Designing a small binder for an Actinomycetes protein

How does a small protein grip a surface where greasy side chains sit among charged ones, much of it on loops? It must cover nonpolar patches without stranding polar groups away from water. That is the problem posed by this target, an unannotated protein from an Actinomycetes bacterium, possibly just one domain of it. All structures and outcomes here come from computer predictions, and none from experiment.

Target: MELGLAKTRLKPMTEANCIFCKIVSGDIAADIIAESPNTLAFKDIAPLSKVHLLVIPRKHYNNVVELSDASPAVLGELMTQATTLAKEHTNGSFKLQFNTGSEAGQTIFHAHAHVLSDNSKDGS

Starting binder, 79 residues: MEIRYIEKDGFLTVYVLTDDGKIYQAAIPAESDNLDDAYYFASDSEDMRRRFDAALDDLAGLKNPEKMRRLRDRLIRRI

The starting binder has no reliably predicted pose, so its contacts are unknown. Each candidate is made from, and compared with, the best design so far. Substitutions always refer to the binder.

Q: Would F11→I/F41→K, replacing aromatic rings on strands 2 and 4, make the binder better?

A: Probably not; it looks worse. The pose remains uncertain, so contacts cannot say why.

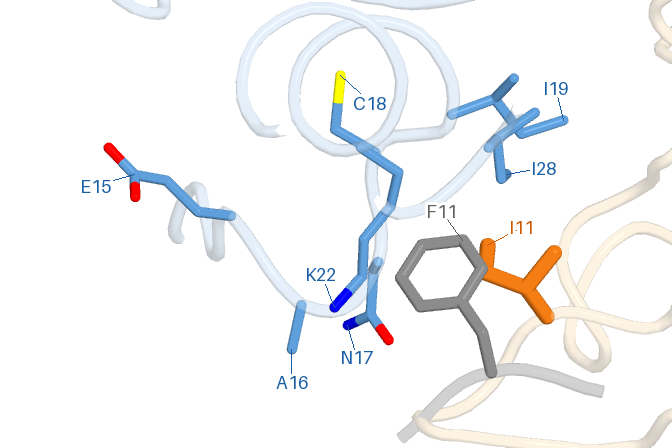
F11→I near target N17, I19 and I28, with the old side chain gray, the new one orange and the target's residues blue. Each close-up shows one of several predicted models, with close polar atoms joined by dashes; the description keeps to bonds found in a majority of the models.

Q: Y39→D/F41→V/R51→L removes two rings from strand 4 and a charge from helix 1. Is the effect on predicted affinity positive, negative or null?

A: Negative. Again there is no dependable pose to interpret.

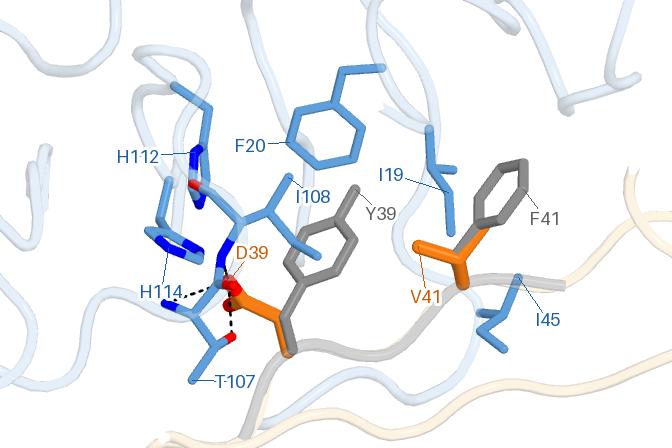
Y39→D/F41→V near target I19, F20 and I45, with the old binder laid onto the new pose.

Q: A27→M/I28→K/F41→V alters strands 3 and 4. Is this a worse binder than the best design so far?

A: Yes, it is predicted to bind worse. Its placement is still unresolved, leaving the cause open.

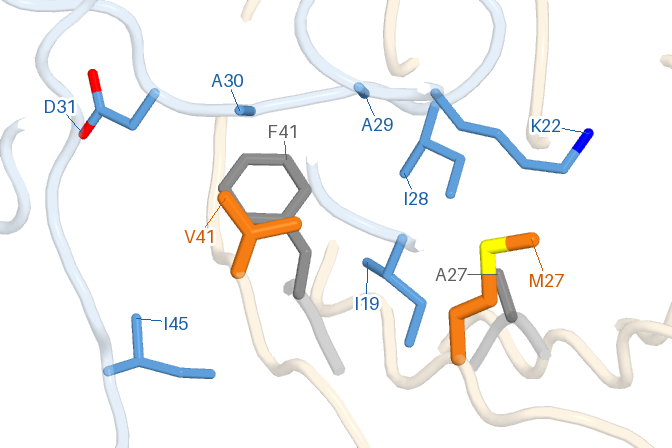
F41→V and A27→M near target I19, I28 and I45.

Q: D37→T/R78→F removes charges from a loop and helix 2. Is predicted binding preserved, improved or reduced?

A: Improved, and both substitutions are kept. A credible pose appears, with T37 against target T107 and F78 against target I45. Uncharged side chains are probably easier to bury there, though either could be responsible.

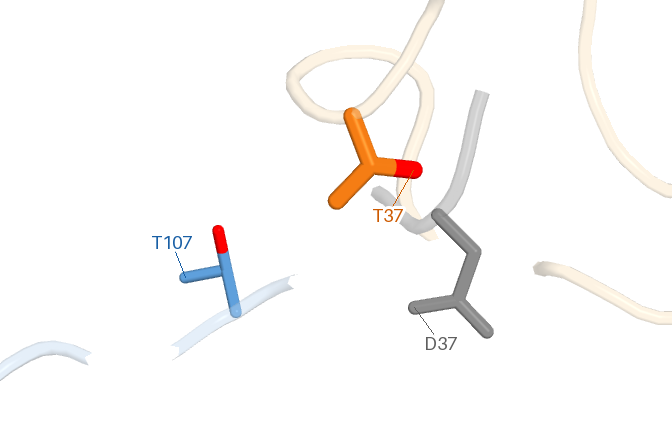
D37→T beside target T107.

Q: Loop residue E31 hydrogen-bonds to target N17, F41 lies on target A29, A30 and D31, and loop residue D58 has no steady contact. How is predicted binding affected by E31→D/F41→G/D58→N?

A: Positively, and all three carry forward. Binder D31 and N58 make no lasting contact, and G41 only grazes target I45. Yet binder Y24 now meets target I45, Y40 pairs with that residue backbone to backbone, and the backbone of D36 hydrogen-bonds to target T107. Removing the side chain at 41 may let strand 4 settle closer, although no candidate tests this alone.

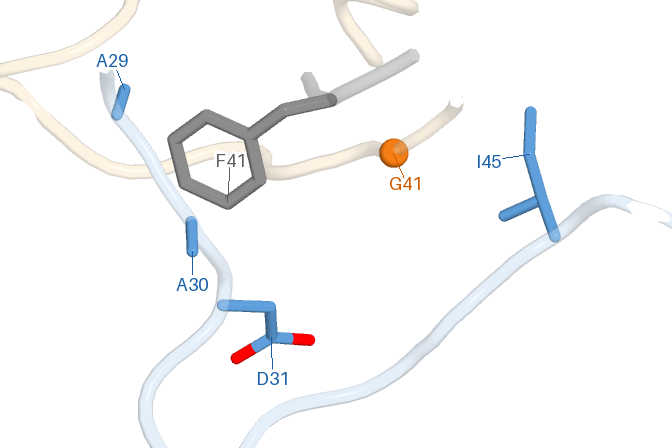
F41→G near target A29, A30, D31 and I45.

Q: Binder A27 rests on target I28. Y39 packs against target I19, I23, A30 and F42 and hydrogen-bonds to the K43 backbone. If we make A27→S/Y39→F, do we lose affinity?

A: Yes, predicted affinity falls. Both positions keep their packing, but phenylalanine lacks the hydroxyl for the hydrogen bond. That loss is a likely cause, as is placing polar serine against isoleucine.

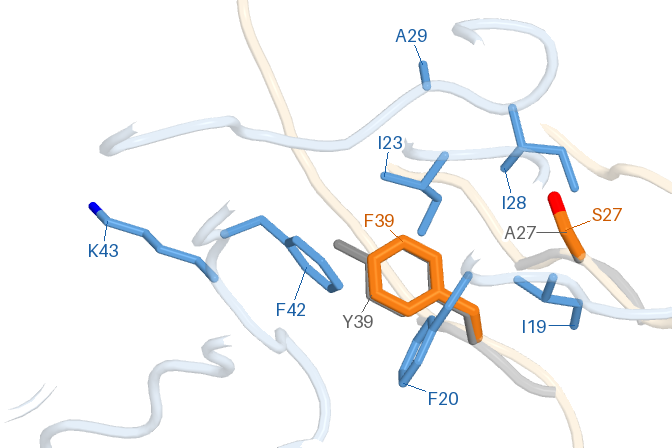
Y39→F and A27→S near target I19, I23, I28, F42 and K43.

Q: Loop residue D33 has no steady contact, while R51 lies on target A29 and hydrogen-bonds to the backbone of target G26 and D27. Would D33→S/R51→I make the binder better?

A: Probably not; it looks far worse, with no reliable pose. Arginine can reach and donate hydrogen bonds to backbone carbonyls, which isoleucine cannot, so position 51 is the stronger suspect.

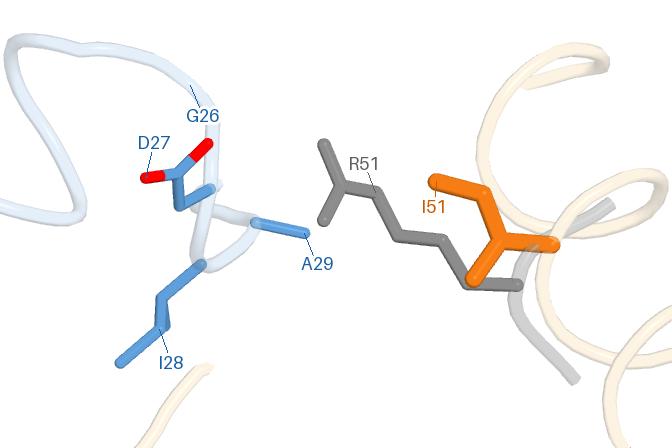
R51→I near target G26, D27 and A29, with the variant laid onto the earlier design's pose.

Q: F11 covers target N17, C18, I19, K22 and I28, R51 holds the G26 and D27 backbone, and F78 sits on target A46 and P47. Is the predicted effect of F11→R/R51→Y/F78→L positive, negative or null?

A: Strongly negative, and the pose becomes uncertain. Three contact points change together, so none can be singled out. Arginine at 11 would bring a charge to two isoleucines and a lysine, plausibly a poor match.

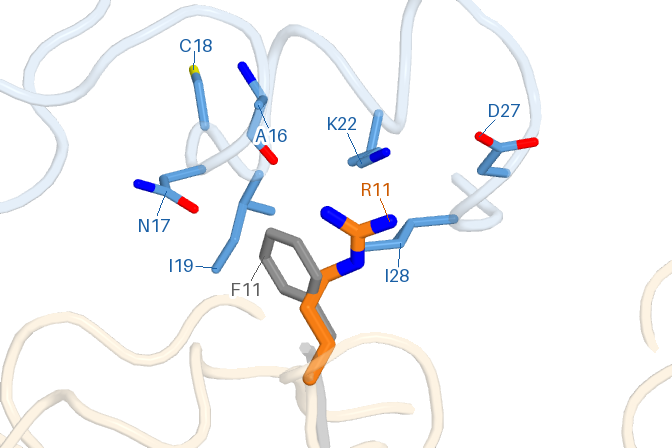
F11→R near target I19, K22 and I28, with the variant laid onto the earlier design's pose.

Q: A27 touches target I28, and A42 on strand 4 brushes target D31 and I45. Is the binder worse after A27→Y/A42→R?

A: Yes, it is predicted to bind far worse and cannot be placed with confidence. Both alanines may occupy spaces too tight for large side chains.

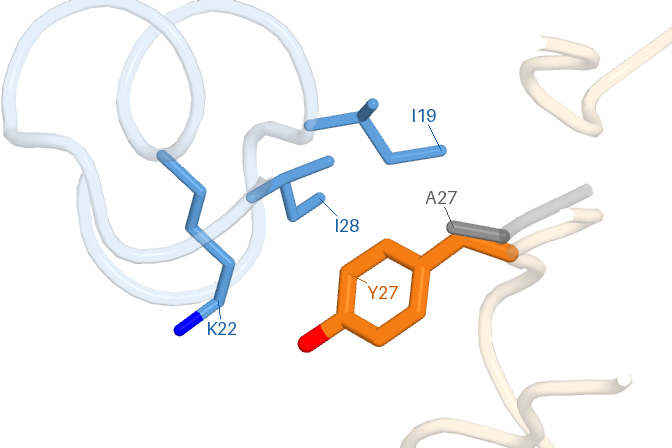
A27→Y near target I19, K22 and I28.

Q: Loop residue S32 makes no steady contact, and F78 lies on target A46 and P47. Is predicted binding preserved, improved or reduced following S32→W/F78→Y?

A: Reduced. W32 reaches target K11 and M13, but Y78 retains only A46. The added hydroxyl may shift the ring off the proline, and the tryptophan's new contacts bring no net gain.

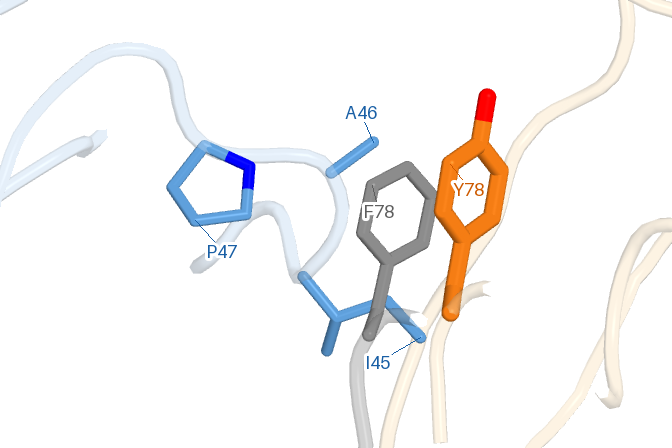
F78→Y near target I45, A46 and P47.

Q: With A27 against target I28 and A42 just reaching target D31 and I45, how is predicted binding affected by A27→L/A42→Y?

A: Very negatively, with no trustworthy pose. Neither replacement is charged, so crowding is the simplest explanation covering both attempts to enlarge this pair.

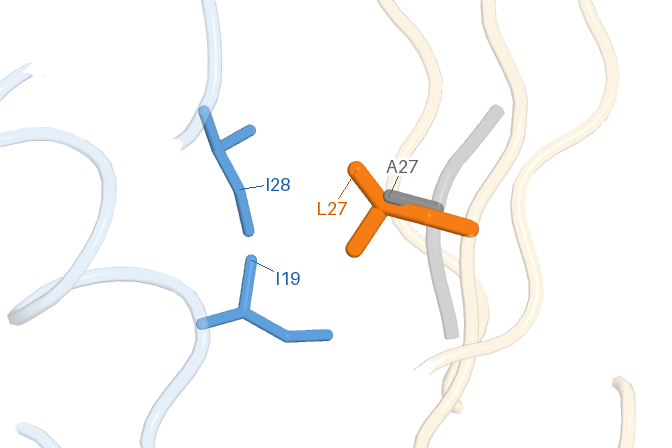
A27→L near target I19 and I28.

Q: Q25 on strand 3 touches target A29 and hydrogen-bonds to its backbone. Y40 packs on target I45 and pairs with its backbone. If we make Q25→Y/Y40→H, do we lose affinity?

A: Yes, predicted affinity falls sharply and the pose is no longer dependable. Tyrosine probably cannot reproduce the glutamine's hydrogen bond. Histidine could keep the backbone pairing but offers isoleucine a smaller, more polar ring.

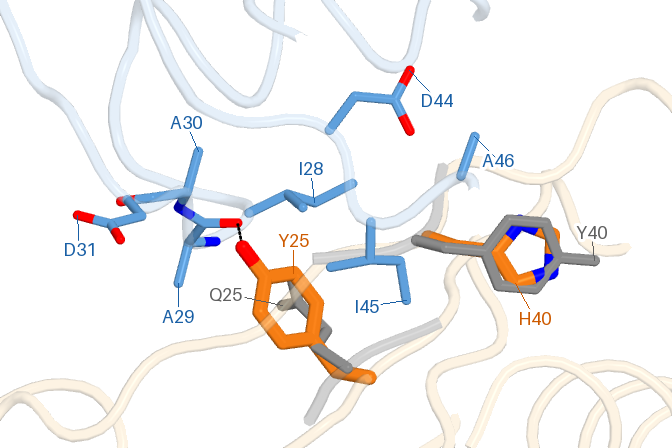
Q25→Y/Y40→H near target A29, A30 and I45.

Q: A27 contacts target I28, and F78 contacts target A46 and P47. Would A27→L/F78→Y make the binder better?

A: Probably not; it looks far worse and lacks a credible pose. An earlier candidate with Y78 kept its pose, whereas both with L27 lose theirs, which suggests too much bulk at 27.

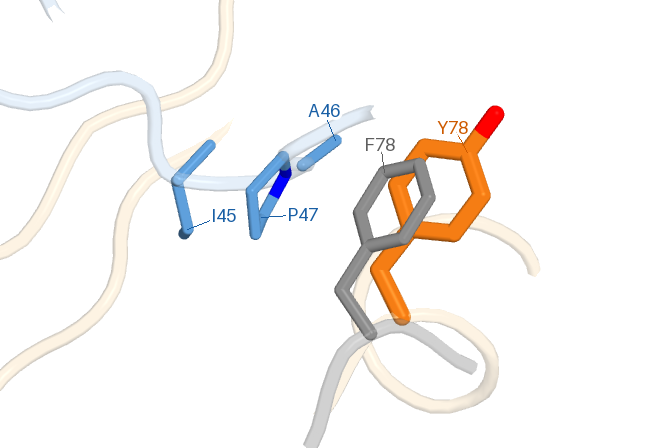
F78→Y beside target A46 and P47.

Q: Binder D31 has no steady contact, and T37 skims target I19, T107 and I108. Is the predicted effect of D31→N/T37→I positive, negative or null?

A: Negative. N31 stays clear of the target and I37 packs against target T107, but binder F78 loses target P47. A bulkier loop residue may tilt the binder, trading one contact for another.

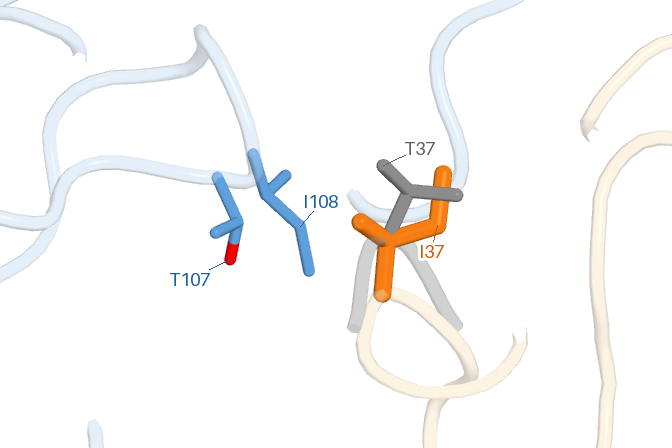
T37→I near target T107 and I108.

Q: S43 on strand 4 has no steady contact, and M48 on helix 1 touches target A29. Is the binder worse after S43→A/M48→F?

A: No, it is predicted to bind far better, and both are kept. Binder A43 meets target D31, and F48 covers target A29 and A30. A flat ring plausibly suits these small alanines, while dropping the serine hydroxyl may allow a closer approach. Their shares cannot be separated.

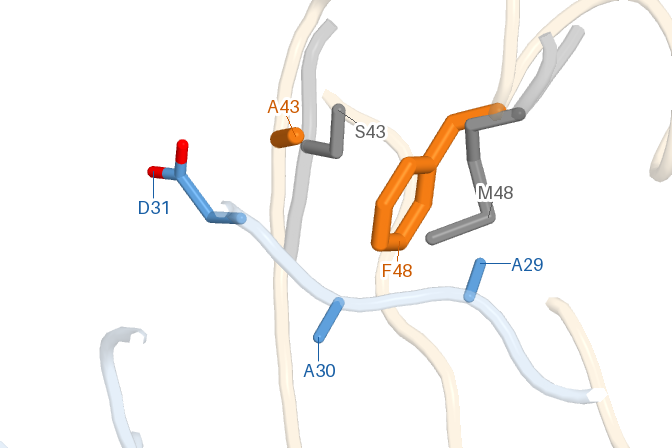
M48→F and S43→A near target A29, A30 and D31.

Q: P29 on strand 3 packs against target I19, and loop residue A38 lightly touches target I19 and I108. Is predicted binding preserved, improved or reduced following P29→L/A38→K?

A: Greatly reduced. L29 contacts target N17 instead of I19, while K38 still only brushes the isoleucines. Losing proline's rigidity and nonpolar partner may hurt, as may a charge beside greasy residues.

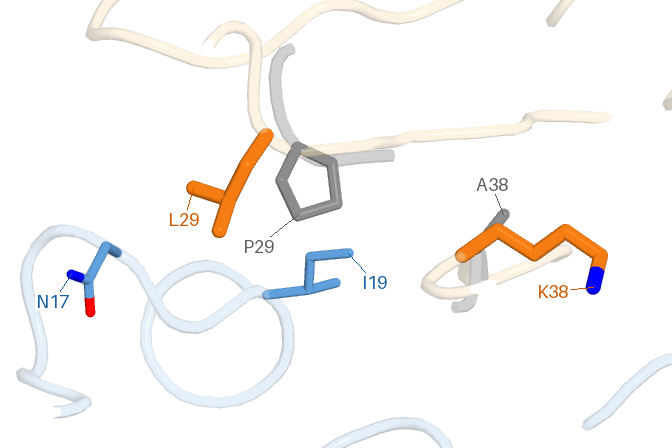
P29→L/A38→K near target N17 and I19.

Q: T37 grazes target I19, T107 and I108, and F48 spans target A29 and A30. How is predicted binding affected by T37→D/F48→M, which restores two starting residues?

A: Very negatively. D37 makes the same faint contacts, but M48 reaches only target A29, and binder A43 loses target D31. This suggests that the ring helps seat A43, though the returning charge at 37 may also cost affinity.

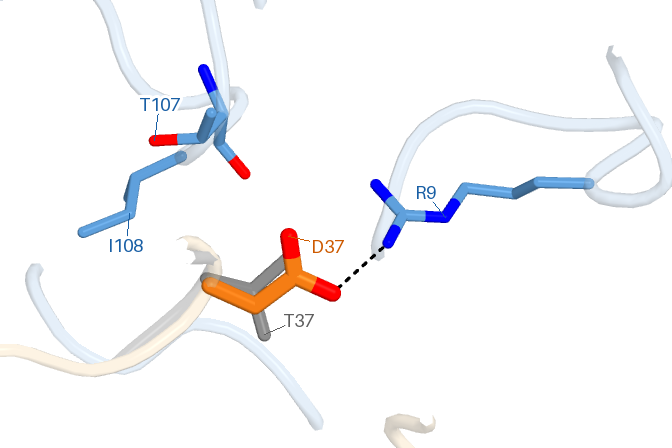
T37→D near target R9, T107 and I108.

The best design overall carries E31→D/D37→T/F41→G/S43→A/M48→F/D58→N/R78→F. It has a confidently modelled interface and is predicted to bind far better than the start.

Final binder: MEIRYIEKDGFLTVYVLTDDGKIYQAAIPADSDNLDTAYYGAADSEDFRRRFDAALDNLAGLKNPEKMRRLRDRLIRFI

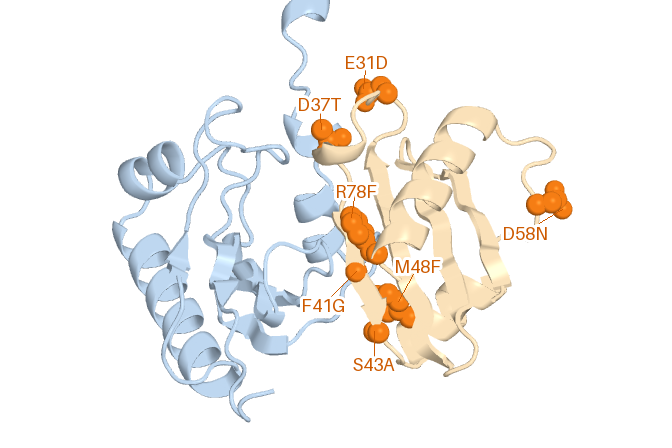
The final complex, with the target pale blue, the binder pale orange and side chains that differ from the start as orange spheres.

What does this target want? Since substitutions always came in groups, preferences at single positions are inferences. The predictions favor aromatic cover for its nonpolar patches: binder F11 over target I19 and I28, Y39 among target I19, F20, I23 and F42, Y24 and Y40 on target I45, F48 on target A29 and A30, and F78 on target A46 and P47. They also favor hydrogen bonds to the target's backbone, from binder Q25 to A29, Y39 to K43, Y40 to I45 and R51 to G26 and D27.

Between these anchors, they favor compact binder residues: alanine at 27, 38, 42 and 43, proline at 29, threonine at 37 and glycine at 41. They disfavor bulk at 27 and 42, charge beside the isoleucines, and the loss of side chains that bond to the target's backbone. Binder D9 remains close to the like-charged target D27, a possible repulsion that no candidate tests.